The target was the 4-oxalocrotonate tautomerase-like domain-containing protein from Bacillota.

Target sequence: MPVITFDGPKLTKEQKEKITKAFAESASEIIGLPVQAMVTIIRENDLENIGSGNMLLCNINEMK

Starting minibinder: SAEAMRGYPVRVRPEEGEEEGDPEYRRDLRALIEALRRAFFREAVRAGLVDPDAPPHVFVYVRFSRAEIEAAMERLRAARAAQ

The predicted pose of the binder on its target:
Amino acid sequence: MPVITFDGPKLTKEQKEKITKAFAESASEIIGLPVQAMVTIIRENDLENIGSGNMLLCNINEMK
Amino acid sequence: SAEAMRGYPVRVRPEEGEEEGDPEYRRDLRALIEALRRAFFREAVRAGLVDPDAPPHVFVYVRFSRAEIEAAMERLRAARAAQ
């Protein structure tokens, strides 16, 4: 049973439904298992909790 | 810029033993990992969750058993042989 873990920003329920479906279908085609074998775990992180290099992601996006 | 996309925002790993095996096994495992990485990145961009031009801020991991890896690699090899 493959487990797909998504670590990303906050999402709406609708976004979670879309990405879960998309990831499970893509993995199903590549791995050759039915979509029902896929487990998706979504972890939501505030941008101030994500670092990229020596900066928090919330600060990098503002510098754009 | 494009180099930041070498699987870093999307990581795929087996439960164990990915660095071992003969060269053919490692090649096929790498191809499987790359296929999953590309598909997940594409879907994250399509969903508006990842800016392809920004530093990585979305990470996707896939964990699957050795048996699942080997079955997937067998499918990949069979598809390649049928070309």

All structures and binding effects described here were computed, not measured.

L49V, in a binder loop, was predicted to strengthen binding. Leucine had touched the target's F6 and I19, and valine kept both while adding L11 and Q15. The neighboring binder G48 also gained a backbone hydrogen bond to Q15. The shorter side chain probably let the loop settle closer, and this mutant became the parent sequence.

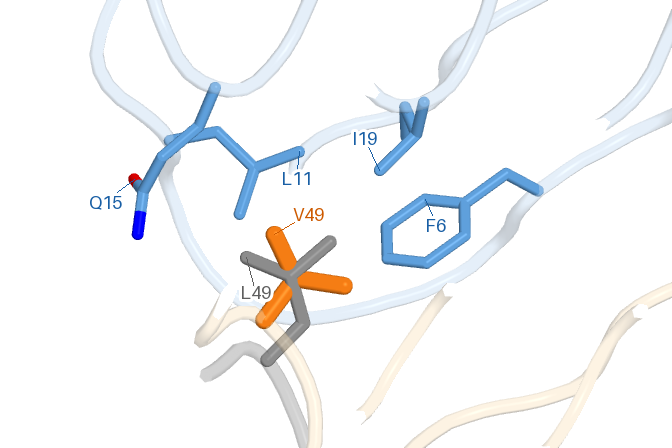
L49V, with the old side chain in gray, the new one in orange, and target F6, L11, Q15 and I19 in blue. The close-ups each come from a single predicted structure, whose polar contacts are dashed; some don't hold up in repeat predictions, and the text doesn't count them.

H57R left predicted binding about the same. This loop histidine had only grazed the target, whereas arginine rested against target L57, but the hydrogen bond from binder G48 disappeared. The parent sequence stayed as it was.

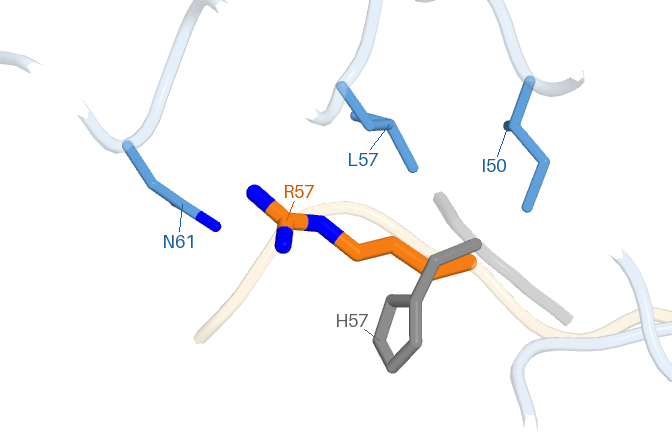
H57R near target I50, L57 and N61.

The predicted effect of V62A, in the binder's second strand, was neutral, and it was not kept. Valine and alanine both made only faint contact with target V3 and I4, so there may have been little packing to lose.

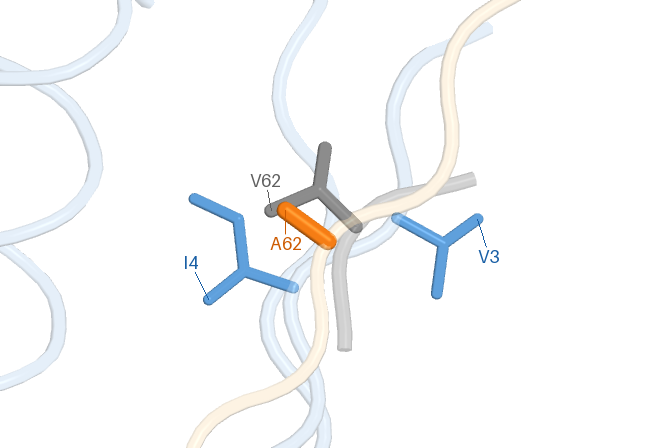
V62A beside target V3 and I4.

V49Q was predicted to weaken binding severely and was discarded. The mutant could not be placed reliably on the target, so its contacts are unknown. A plausible reason for the loss is that a polar amide suits the greasy patch of target F6, L11 and I19 poorly.

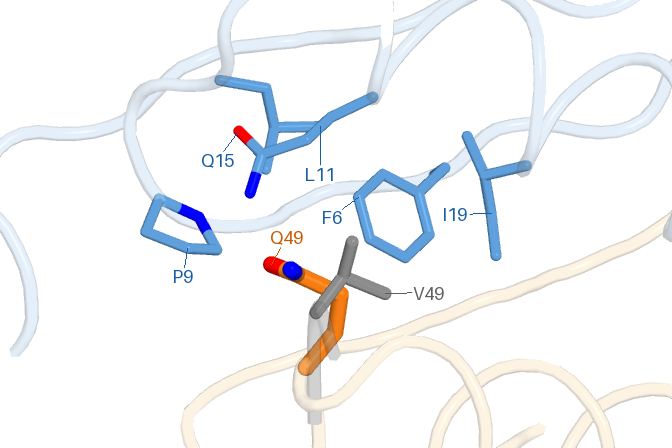
V49Q with target F6, P9, L11, Q15 and I19.

F64M, in the second strand, had a positive predicted effect and joined the parent sequence. Methionine preserved phenylalanine's contact with target P2 and also reached I31, although binder L36 lost its own contact with I31. A flexible hydrophobic chain may fit between these residues better than a rigid ring.

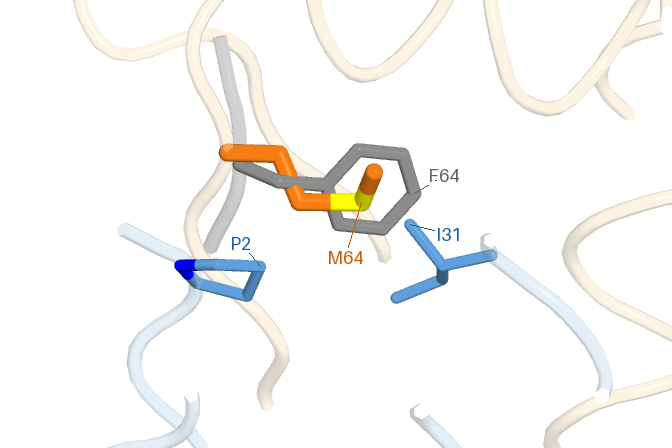
F64M with target P2 and I31.

Together, V49I and F59R made no appreciable difference to predicted binding, and neither was retained. Isoleucine met the same target residues as valine, consistent with a site that accepts beta-branched hydrophobic side chains, though binder G48 lost its hydrogen bond. Binder position 59 bonded to target D7 backbone to backbone, which arginine could do just as phenylalanine had.

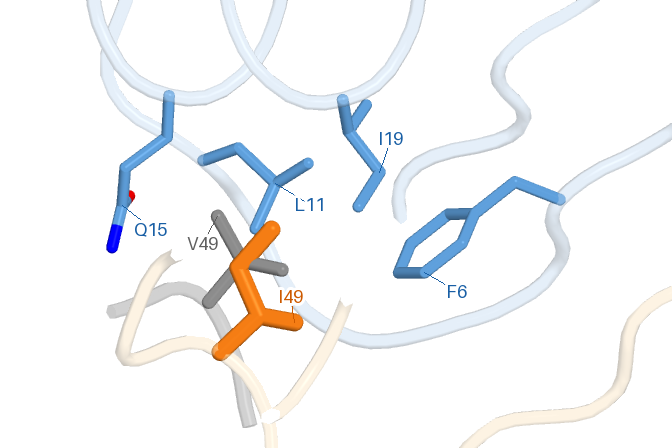
V49I among target F6, L11, Q15 and I19.

The mutant carrying Y61Q and R63H was predicted to bind much like the parent sequence and was set aside. These strand positions kept their main-chain hydrogen bonds to target T5 and V3, respectively. Such pairing between strands needs no particular side chain, which probably explains the tolerance.

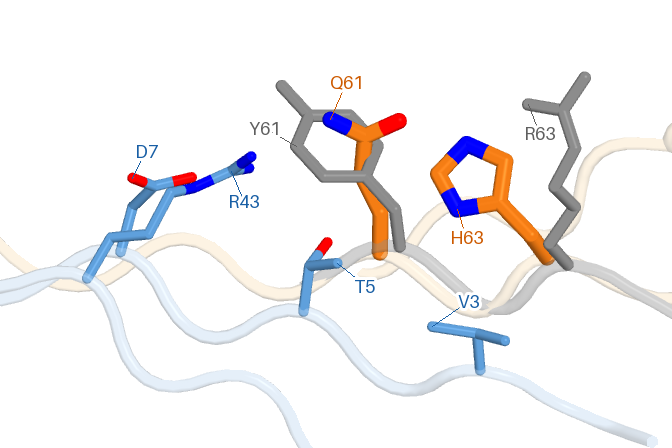
Y61Q and R63H with target V3, T5, D7 and R43.

For A72G, in the binder's third helix, the predicted effect was neutral, so alanine stayed. Removing the methyl group loosened the contact with target I31. Elsewhere, binder R75 gained a salt bridge to target E29, binder V62 engaged target I4, and binder H57 lost target P9. These shifts may have roughly cancelled.

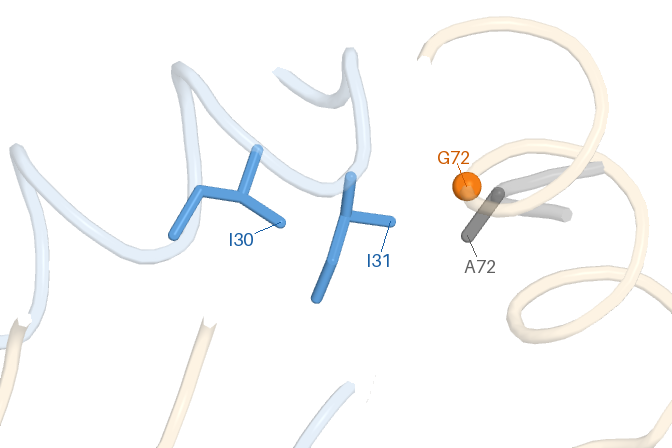
A72G next to target I30 and I31.

Combining I33E with Y61E was predicted to strengthen binding, and both substitutions were carried forward. Binder position 33, in the second helix, had no persistent target contact before or after, while E61 simply kept the backbone bond to target T5. Binder V60 and V62 gained packing against target F6 and I4, respectively, and binder E68 lost packing against target M1. The strand may have seated better, but the contacts did not clearly explain the gain or assign it to either substitution.

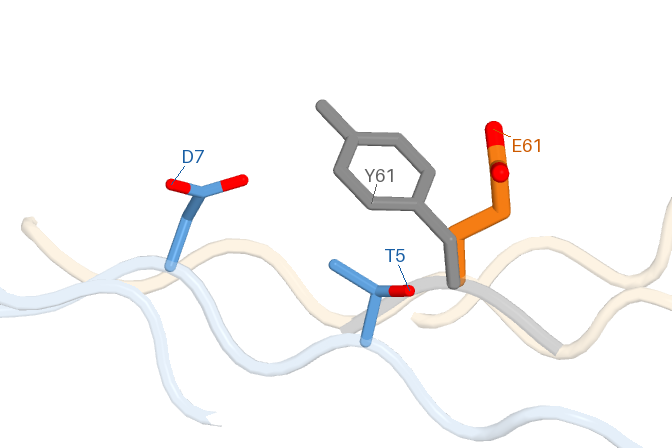
Y61E beside target T5 and D7.

V49W had a negative predicted effect, and valine remained. Tryptophan touched target I19 and F23 but gave up F6, L11 and Q15. Binder A47 also lost target K18, and binder G48 lost its bond to Q15. The indole was probably too bulky to sit where valine had, so hydrophobicity alone seemed insufficient here.

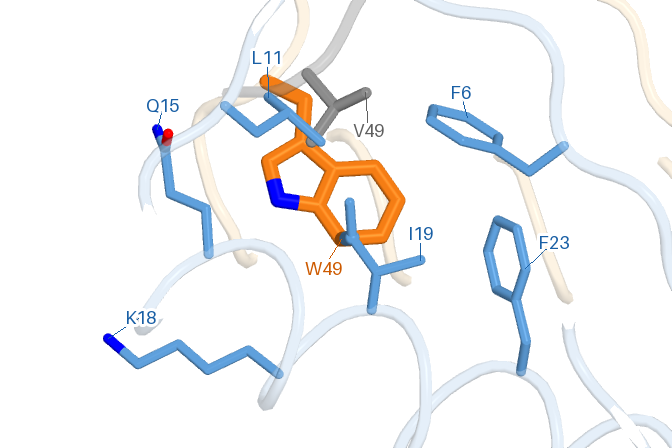
V49W with target F6, L11, Q15, K18, I19 and F23.

Predicted binding was essentially unchanged by F59N, which was not adopted. The backbone bond to target D7 survived, as it had with arginine, again suggesting that this side chain mattered little. Binder H57 picked up a hydrogen bond and packing with target S52, to no evident advantage.

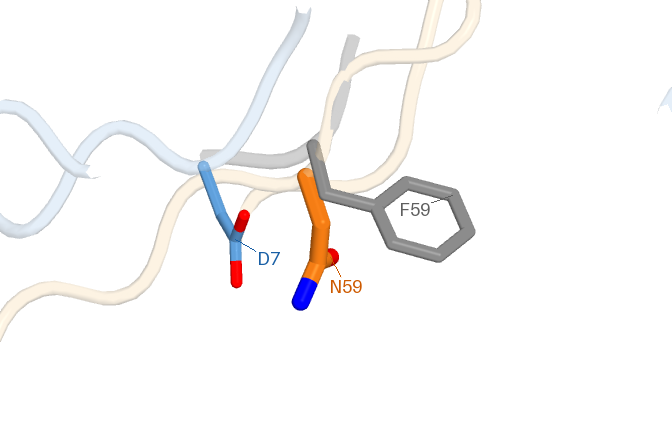
F59N alongside target D7.

H57G was predicted neither to strengthen nor to weaken binding, and the parent sequence kept histidine. The ring had by now been lying against target P9 and L57, which glycine only skimmed. Since both arginine and glycine were tolerated, side-chain contacts here appeared dispensable.

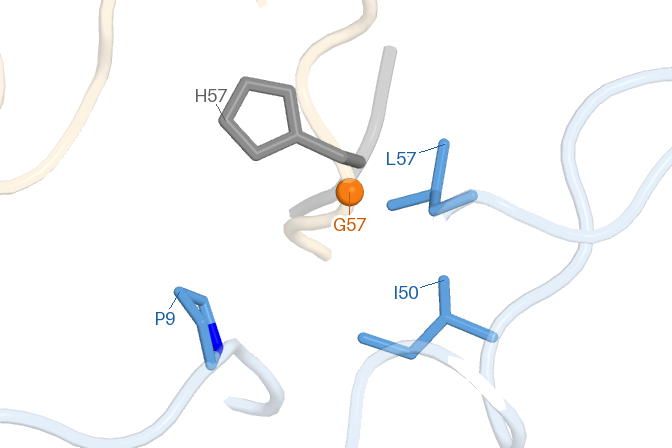
H57G near target P9, I50 and L57.

The pair Y8F and E43G had a positive predicted effect and entered the parent sequence. In a binder loop, Y8 had brushed target F23, and F8 lightly touched both F6 and F23. In the second helix, E43 had leaned on target A22 and F23, whereas glycine kept only a trace of contact with A22. Binder H57 also gained a hydrogen bond to target S52. Removing a hydroxyl and a charge beside a nonpolar surface may have made it easier to bury, but neither substitution was tested alone.

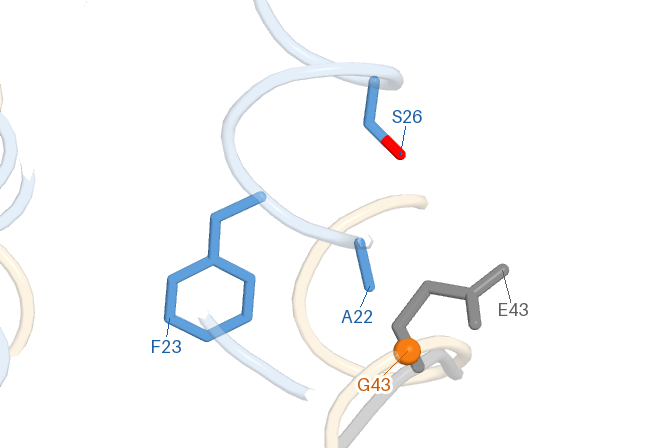
E43G with target A22, F23 and S26.

F40R with R75K was predicted to weaken binding greatly, and the mutant was dropped. Binder F40, in the second helix, had spanned target I4, F23, S26 and A27, while arginine held only I4 and F23. Lysine at binder position 75 reproduced arginine's hydrogen bond to the target's E29 backbone and its contact with G32. That made a charge in the largely hydrophobic site around position 40 the likelier cause, though the pair could not establish it.

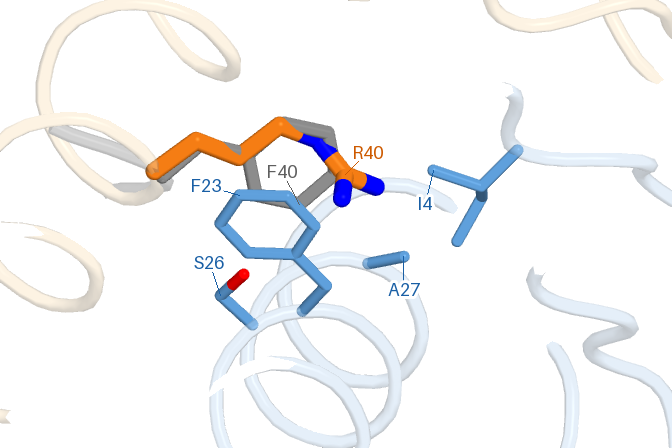
F40R with target I4, F23, S26 and A27.

G43V plus A47L gave a neutral predicted effect and was not carried forward. Valine restored packing against target A22 and F23, and leucine added target I19 to alanine's contact with K18. However, binder F40 lost target I4, and binder G48 and H57 lost their hydrogen bonds. The extra bulk on this helix seemed to trade some contacts for others.

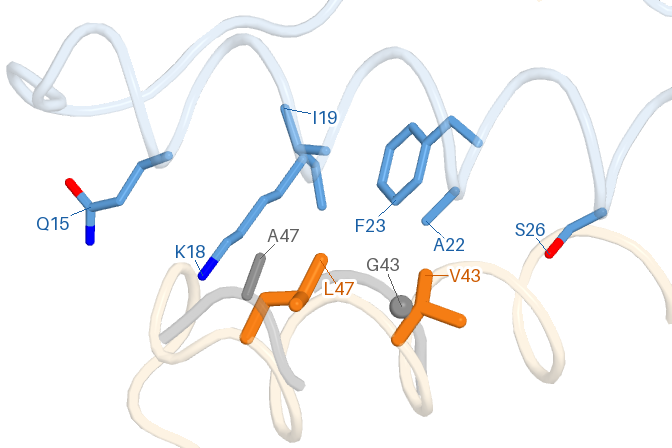
A47L and G43V with target Q15, K18, I19, A22, F23 and S26.

F40I was predicted to weaken binding, so phenylalanine stayed. Isoleucine retained target F23 but no longer reached I4, S26 or A27. Binder V49 and V62 also lost target F6 and I4, respectively, and the G48 hydrogen bond went. New contacts from binder L36 and A39 apparently did not compensate, suggesting that this site favored the reach and broad face of an aromatic ring.

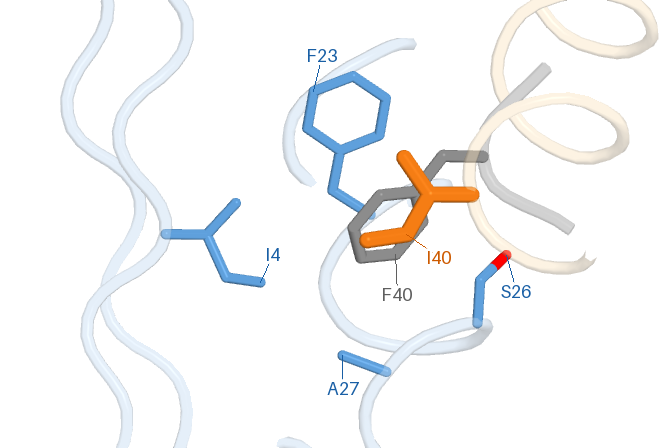
F40I with target I4, F23, S26 and A27.

With G48S and E61V, predicted binding held about level, and the parent sequence was left unchanged. Both positions kept their backbone hydrogen bonds, to target Q15 and T5 respectively, while binder H57 lost its bond to target S52. The tolerance of valine argued against a specific need for glutamate at position 61.

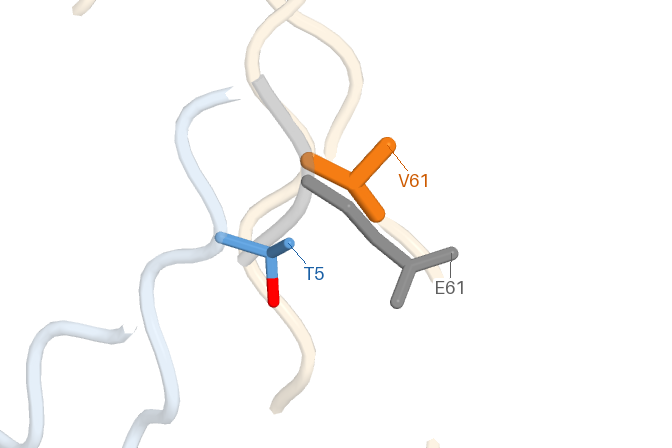
E61V beside target T5.

The best design overall carried Y8F, I33E, E43G, L49V, Y61E and F64M, and was predicted to bind far more strongly than the starting minibinder.

Final sequence: SAEAMRGFPVRVRPEEGEEEGDPEYRRDLRALEEALRRAFFRGAVRAGVVDPDAPPHVFVEVRMSRAEIEAAMERLRAARAAQ

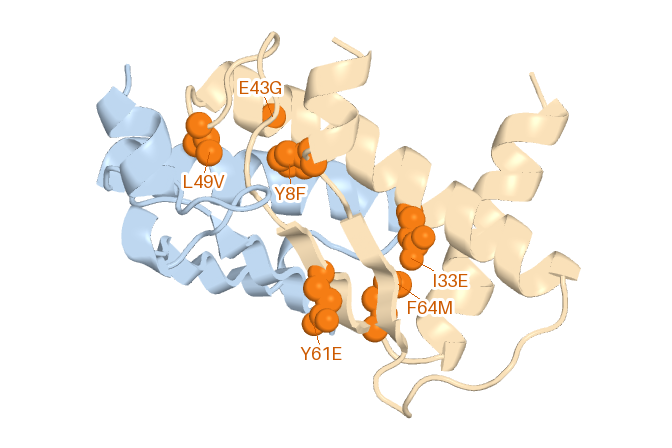
The whole final complex, with the target in pale blue, the binder in pale orange, and side chains that differ from the start as orange spheres.

For this target, the predictions favored a binder strand whose backbone at positions 59, 61 and 63 paired with target D7, T5 and V3, supported by well-fitted hydrophobic side chains. The clearest preferences were phenylalanine at binder position 40 against target I4, F23, S26 and A27; a compact, beta-branched valine or isoleucine at 49 against target F6, L11, Q15 and I19; and methionine at 64, reaching target P2 and I31. Binder F8 and G43 were favored as a pair, as were E33 and E61, although their individual roles remained unresolved.

Binder positions 57, 59, 61, 62, 63 and 72 accepted other side chains, and extra contacts did not reliably improve predicted binding. What the predictions argued against was a polar or oversized residue at 49, a smaller aliphatic residue at 40, and probably a charge at 40 as well.